# Designing an antibody Fv against ThiS

The target is ThiS from Bacillales, a small sulfur carrier protein used in thiamine biosynthesis.

Target sequence: MVVVLNGKKVELADDVQNVRALLASYQLQEKIVVVEQNGEIIDRSRYEEAPIMDGDRIEIVHFVGGG

Starting Fv: VH: QVQLVQSGAEVKKPGSSVKVSCKASGGSYRIYFMHWVRQAPGQGLEYLGYILVVLDAANYNEKFKGRVTITADKSTSTAYMELSSLRSEDTAVYYCARFIYRFPFEEDFYWGQGTMVTVSS VL: DVVMTQSPLSLPVTLGQPASISCRSSQSLVDSDGDTYLYWFQQRPGQSPRRLIYKASDRSSGVPDRFSGSGSGTDFTLKISRVEAEDVGVYYCMQHVNTPWTFGQGTKLEIK

Here is the predicted structure of the unmutated complex.
């Protein structure tokens, strides 16, 4: 399937079916990130419940630095 | 290309407050951090804090003991830094800076032109 | 806070000669992703800072190849292979592995 990831069209592997799988495919599962899917911020607790669909618009921003 | 345009220079008296604006234009990303850094005359750079604009979530350098407040208005793509209880030591150029980590592709980092704030009696 | 220490603080250089600036951090700047979170900035007189180097060694777009960054862990170097008149200014290293971001004291490069 094809999504728009951080403003660029990206073809995802067939096993990338939710936000959690998307993050893992980029080795981001252990990093602090902010994910927006189709205008909605996806909380970390919902990563496995948020399906990835063809044509989705997804933004991933890596947070660098503590607080 | 991203441009950060800051509000004009200010002259303030000790004990007052200043609010500096930073308007972003030309950006293609909706999620970003806006950072604030200052530079006293002839001195190095000092970090004030950031705001994650989409969540209206700010974080501050504890050195400023709650004197700094960072806010944003998404509808105008403008971030604000307010510094209260001004002292002469707060005389500096105040910069906004926008940081975007565009994983997996690249990092982007942009500075505003700076805003001179002079605190004098 | 991560302490960043630059040397030298003042660097007079003959035009056309190399320049080298050292930066040391009080802790490793390598994050869990294996990347090194160190920037080098150039600040020309009267201007905002400009990023030269990211990830310790990668040149930003539009930065001449006479600038290079090296090092890892806690010890970093910015080199200018042949100093030009436009290189006059103050150079800062910055860590962004942790907030607050912290900067070196700056190195003032001058043509002698």
């Amino acid at each position: 399937m094809v999504v728009v990831l951080n403003g660029k069209k990206v073809e995802l592997a067939d096993d990338v079916q939710n936000v959690r799988a998307l993050l893992a495919s980029y080795q981001l599962q252990e990093k602090i990130v902010v994910v927006e899917q189709n205008g909605e911020i996806i909380d970390r607790s919902r990563y496995e419940e948020a399906p990835i669909m063809d044509g989705d618009r997804i933004e991933i921003v890596h947070f660098v630095g503590g607080g | 290309q991203v441009q950060l345009v800051q509000s004009g220079a200010e002259v303030k008296k000790p004990g007052s407050s200043v609010k500096v604006s930073c308007k972003a234009s030309g950006g293609s990303y909706r999620i970003y951090f806006m950072h604030w850094v200052r530079q006293a005359p002839g001195q190095g750079l000092e970090y004030l804090g950031y705001i994650l604009v989409v969540l209206d979530a700010a974080n501050y350098n504890e050195k400023f003991k709650g004197r700094v407040t960072i806010t944003a208005d998404k509808s105008t793509s403008t971030a604000y830094m307010e510094l209260s209880s001004l002292r002469s030591e707060d005389t500096a150029v105040y910069y906004c800076a926008r940081f975007i980590y565009r994983f997996p592709f690249e990092e982007d980092f942009y500075w505003g032109q700076g805003t001179m704030v002079t605190v004098s009696s | 806070d991560v302490v960043m220490t630059q040397s030298p603080l003042s660097l007079p250089v003959t035009l056309g000669q190399p320049a080298s600036i050292s930066c040391r951090s009080s802790q490793s700047l390598v994050d869990s992703d294996g990347d090194t979170y160190l920037y080098w900035f150039q600040q020309r007189p009267g201007q905002s800072p400009r990023r030269l180097i990211y990830k310790a060694s990668d040149r930003s777009s539009g930065v001449p190849d006479r600038f290079s960054g090296s090092g890892s862990g806690t010890d970093f170097t910015l080199k200018i292979s042949r100093v030009e008149a436009e290189d006059v200014g103050v150079y800062y290293c910055m860590q962004h592995v942790n907030t607050p971001w912290t900067f070196g004291q700056g190195t003032k490069l001058e043509i002698k």

The site combines strand residues such as L5, K8, V34, E36 and E59 to H62 with helical Y26, loop residues including N6 and K31, and the tail from F63 to G67. Binder residues carry the prefix VH or VL, and unprefixed residues belong to ThiS. Numbering runs sequentially along each chain. All structures and binding effects here are computed, not measured.

## Step 1: VH Y29A and VH F105Q

In the starting design, VH Y29 grazes E59 and VH F105 rests on K8. The double variant shows unchanged predicted binding. The alanine makes no lasting contact and the glutamine only brushes K8, but VH Y101 gains a backbone hydrogen bond with H62, which may compensate.

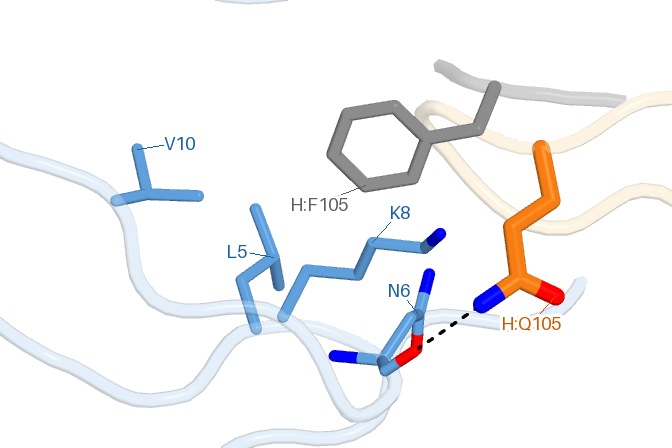
VH F105Q near L5, N6, K8 and V10, with the old side chain gray, the new one orange and target residues blue. Throughout, dashed lines are the polar contacts of just the one model drawn; the text counts only contacts that most of the models share.

## Step 2: VH F103E and VL V97H

VH F103 lies against Y26 and L28 and hydrogen bonds to N6 through its backbone, while VL V97 skims G65 and G66. With these mutations, predicted affinity stays where it was. The glutamate trades those contacts for a salt bridge with K8, apparently an even exchange. The histidine still skims the glycines.

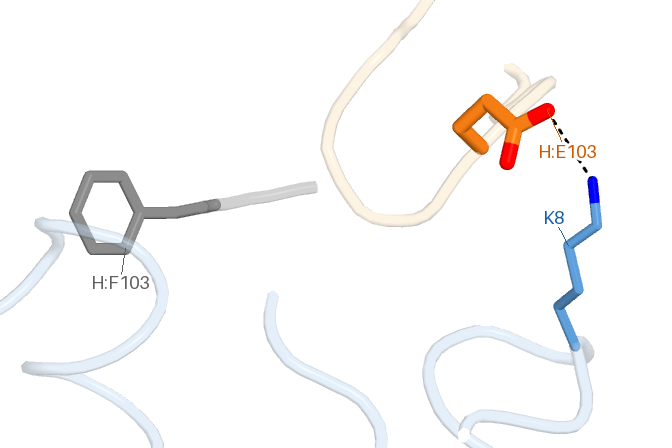
VH F103E near K8, with the old binder superimposed on the new pose.

## Step 3: VH Y101H and VH R102L

VH Y101 packs against H62, and VH R102 just reaches N6. Should the binder carry both mutations, its affinity is expected to hold steady. Histidine preserves the H62 packing and leucine gives up only a marginal contact, which probably explains the tie.

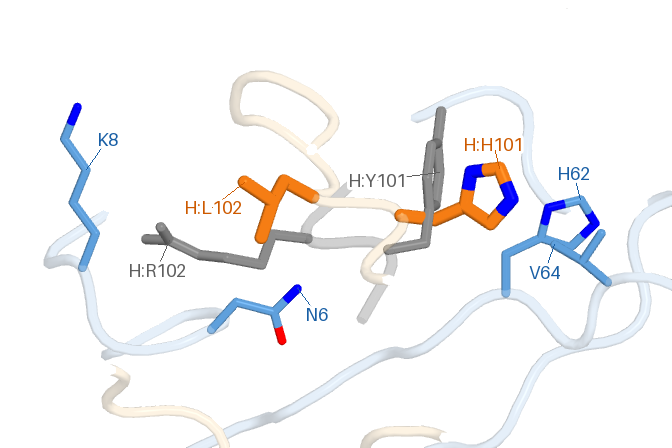
VH Y101H and VH R102L near N6, K8, H62 and V64.

## Step 4: VH V54H and VL D31Q

VH V54 touches I41, and VL D31 forms a salt bridge with K31. The variant's modelled affinity, set against the current lead, comes out even. The pose shifts and the histidine covers both V34 and I41, but the salt bridge and the packing of VH I31 disappear. Gains and losses seem to cancel.

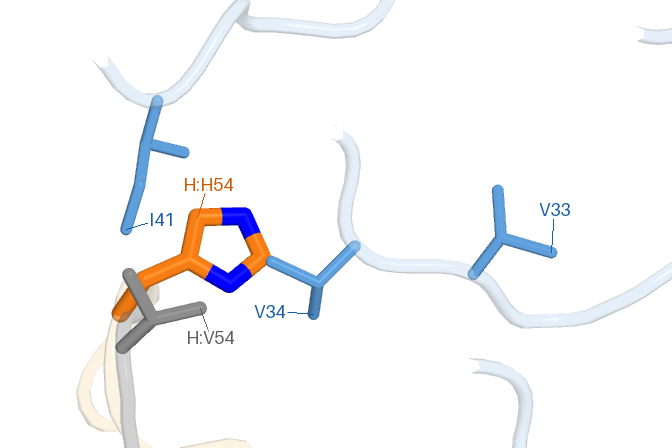
VH V54H near V33, V34 and I41, with the old binder superimposed on the new pose.

## Step 5: VL D31E and VL H96Y

VL D31 pairs with K31, and VL H96 sits on V64. For this binder, the mutations are predicted to be binding-neutral. Tyrosine keeps the V64 contact. Glutamate loses K31 despite retaining the charge, suggesting that this salt bridge contributes little.

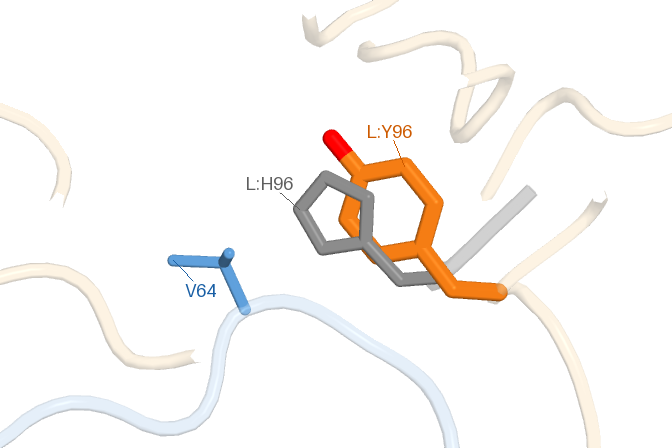
VL H96Y beside V64.

## Step 6: VH R30N and VL H96L

VH R30 forms a salt bridge with E36, while VL H96 contacts V64. Prediction places the variant level with the current lead. Asparagine lets go of E36, and leucine stays on V64. New packing of VH F33 on H62 and VH F103 on I60 may offset the loss.

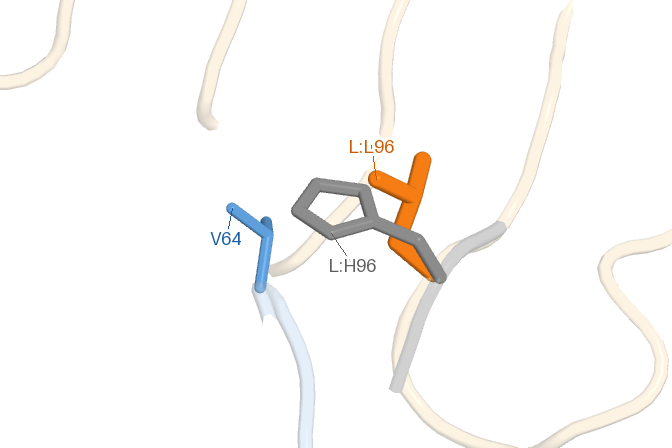
VL H96L beside V64, with the old binder superimposed on the new pose.

## Step 7: VH Y50F and VL D33N

VH Y50 leans on F63, and VL D33 both packs and pairs with K31. The variant shows unchanged computed binding. Phenylalanine holds F63 without the hydroxyl. Asparagine only brushes E30 and K31, but VL D35 takes over the salt bridge, plausibly cushioning the change.

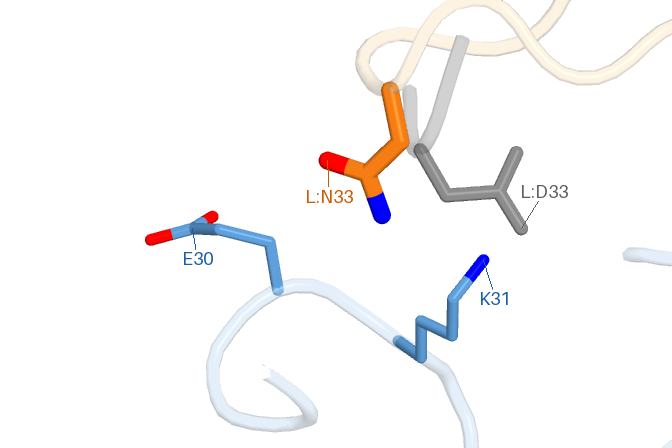
VL D33N near E30 and K31, with the old binder superimposed on the new pose.

## Step 8: VH S28Y and VL D31L

VH S28 has no stable partner on ThiS, and VL D31 pairs with K31. With these mutations, modelled affinity does not move, so the starting design remains the current lead. Tyrosine grazes R57 and E59, and leucine grazes G65. New bonds from VH R102 to N6 and E59 may balance the lost charge pair.

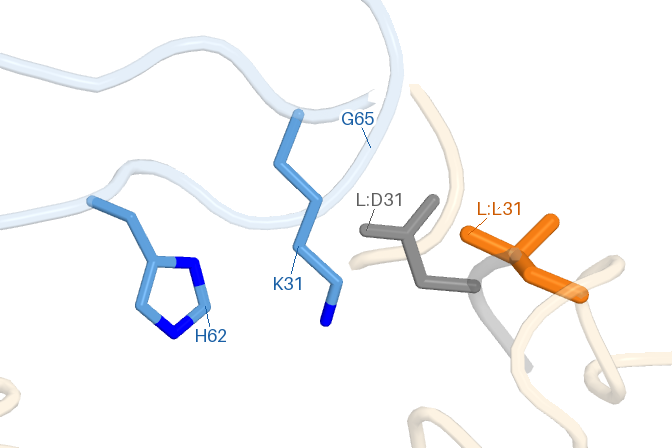
VL D31L near K31, H62 and G65.

## Step 9: VH F99T and VH P104L

In CDR-H3, VH F99 contacts V64 and VH P104 contacts Y26. Should the binder carry both mutations, its affinity is predicted to rise, and this variant becomes the current lead. Threonine makes no stable contact, leucine lightly touches L5 and K8, and VH Y29 now hydrogen bonds to E59 and packs against E59 and V61. The new side chains' own contacts do not explain the gain. Removing a bulky ring and a rigid proline may let the loop settle differently.

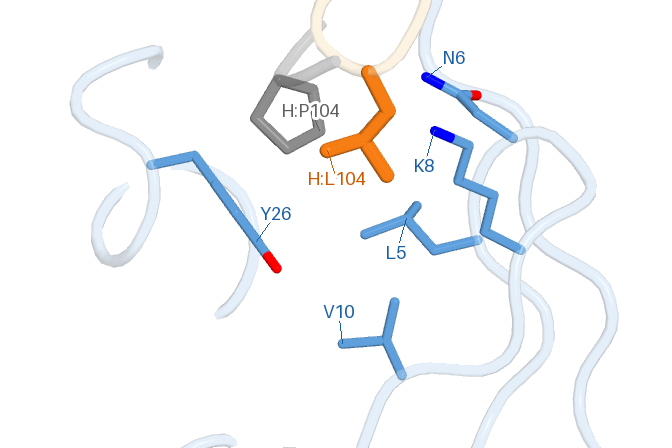
VH P104L near L5, N6, K8, V10 and Y26.

## Step 10: VH F33I and VH F105Y

VH F33 meets F63, and VH F105 lies along N6 and K8. Set against the current lead, predicted affinity comes out even, and neither mutation is kept. Isoleucine retains F63, while tyrosine adds a hydrogen bond to the N6 backbone. That bond may merely replace one made with water.

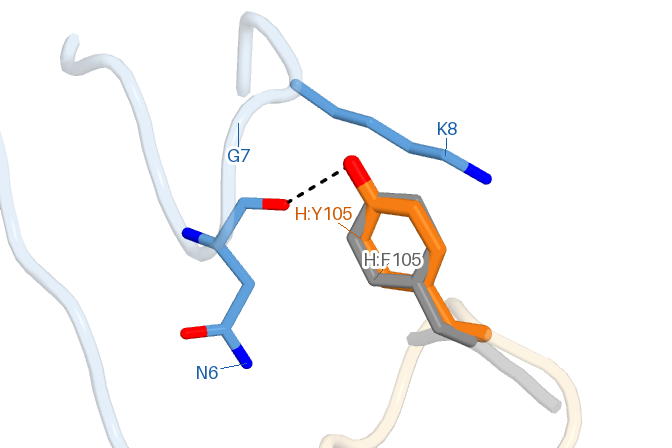
VH F105Y near N6, G7 and K8.

## Step 11: VH Y101D and VH F103V

VH Y101 shares a backbone hydrogen bond with H62 and packs against H62 and V64. VH F103 spans L5, Y26, L28, I60 and H62. For this binder, the pair is predicted to help binding, and both are carried forward.

Aspartate keeps the tyrosine's contacts and adds a hydrogen bond to H62. Valine packs only against Y26, but its backbone bonds to N6. Smaller side chains may bring the loop's polar groups into better register, although neither mutation can be credited alone.

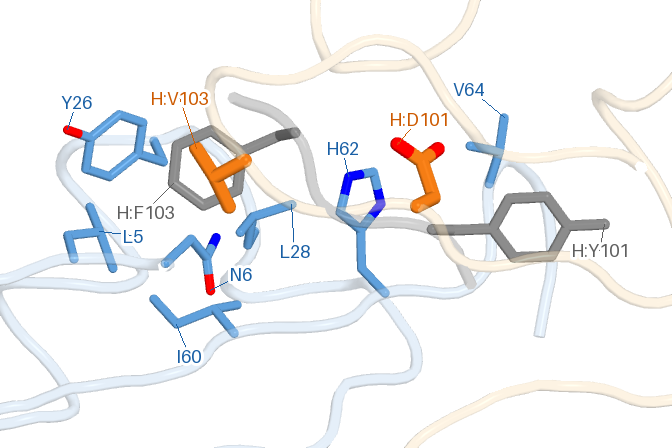
VH F103V and VH Y101D near L5, N6, Y26, L28, I60, H62 and V64.

## Step 12: VH D101E and VL V97L

VH D101 hydrogen bonds to H62, and VL V97 pairs backbone to backbone with G66. Prediction places this variant below the current lead, so it is dropped. Both backbone pairings survive, but glutamate loses the additional bond to H62. Its extra methylene probably misplaces the carboxylate, though the leucine may also contribute.

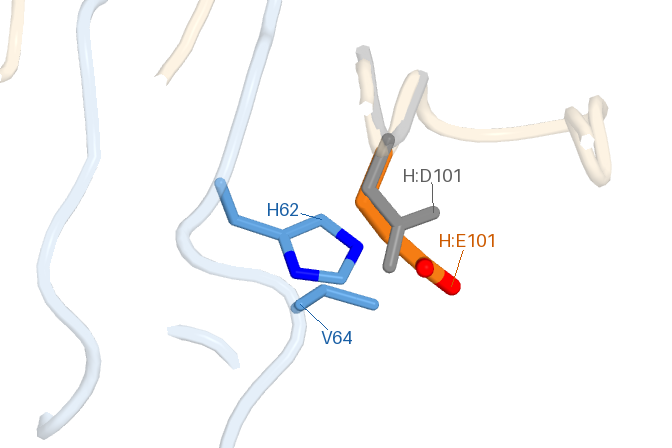
VH D101E beside H62 and V64.

## Step 13: VH R102N and VL Y37L

VH R102 lies against N6 and V61, and VL Y37 against V64. The variant shows far poorer predicted binding and is discarded. No reliable pose emerges, so its contacts cannot be read. Shortening both side chains may remove support from two parts of the site at once.

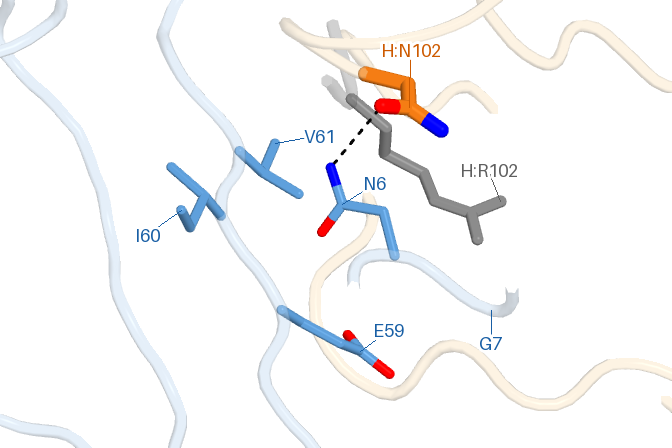
VH R102N, drawn with N6, G7, E59, I60 and V61.

## Step 14: VH V103I and VL T99A

VH V103 bonds to N6 and touches Y26, while VL T99 grazes F63. With these mutations, predicted affinity falls, and the current lead stands. Isoleucine additionally reaches L28 and I60, but alanine loses touch with ThiS. Elsewhere, VH F33 leaves H62, VH H35 leaves F63 and VH V54 leaves V34. These scattered losses may outweigh the local gain.

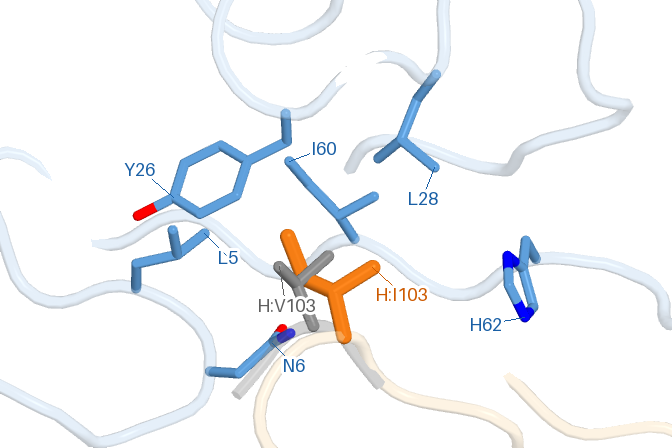
VH V103I near L5, N6, Y26, L28, I60 and H62.

## Step 15: VH F105L and VL V97I

VH F105 covers N6 and K8, and VL V97 bonds to the G66 backbone. Should the binder carry both mutations, its affinity is expected to rise, making this the current lead. Leucine keeps K8 and isoleucine keeps G66. Some packing is lost elsewhere, but VH D101 gains another hydrogen bond to H62, VL D31 bonds to the G67 backbone, and VL Y37 reaches G66. A better-seated strand and tail could explain the pair's gain.

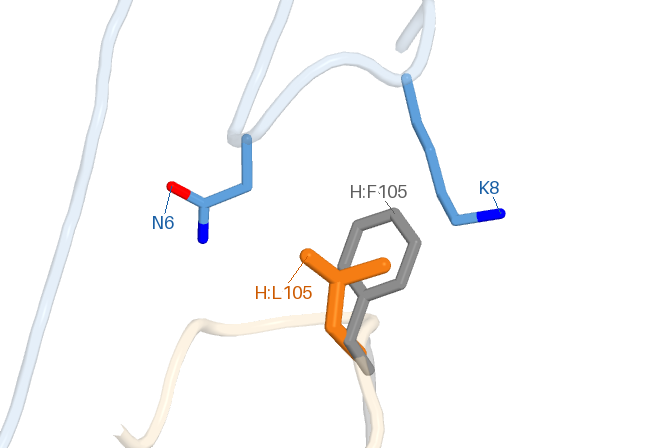
VH F105L beside N6 and K8.

## The resulting design

The best design is that of step 15: VH: QVQLVQSGAEVKKPGSSVKVSCKASGGSYRIYFMHWVRQAPGQGLEYLGYILVVLDAANYNEKFKGRVTITADKSTSTAYMELSSLRSEDTAVYYCARTIDRVLLEEDFYWGQGTMVTVSS VL: DVVMTQSPLSLPVTLGQPASISCRSSQSLVDSDGDTYLYWFQQRPGQSPRRLIYKASDRSSGVPDRFSGSGSGTDFTLKISRVEAEDVGVYYCMQHINTPWTFGQGTKLEIK

It carries VH F99T, VH Y101D, VH F103V, VH P104L, VH F105L and VL V97I. Its predicted binding is far better than that of the starting Fv, with moderate confidence in the modelled interface.

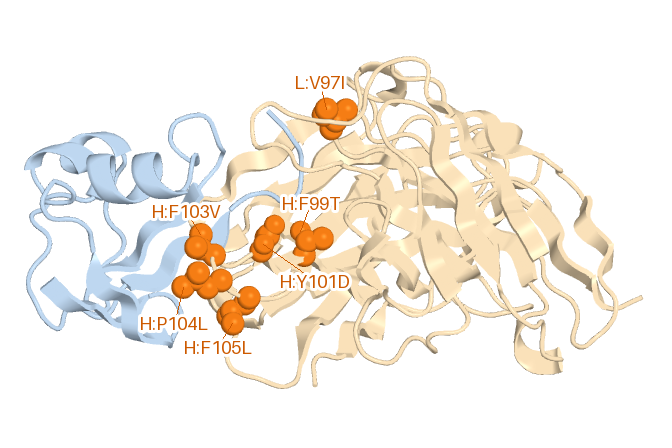
The final complex, with ThiS pale blue, the binder pale orange and side chains that differ from the start as orange spheres.

## What ThiS wants from a binder

The predictions favor a CDR-H3 that hydrogen bonds to H62 and N6, with a short acid at VH 101 and the long arginine at VH 102 against N6 and V61. They also favor threonine at VH 99, valine at VH 103 against Y26, and leucines at VH 104 and VH 105 beside K8. Because the mutations come in pairs, each preference is an inference.

Around this loop, the modelled interface uses aliphatic VH I31, VH L52 and VH V54 on V34, and aromatic VH F33 and VH Y50 on F63. VL Y37, VL W101 and the backbones of VL 96 and VL 97 hold the tail. The salt bridges from VH R30, VL D31 and VL D33 each appear dispensable in the starting design.

The predictions disfavor VH D101E with VL V97L, VH V103I with VL T99A, and above all VH R102N with VL Y37L. They seem to reward a precise fit along the strand and tail more than added bulk.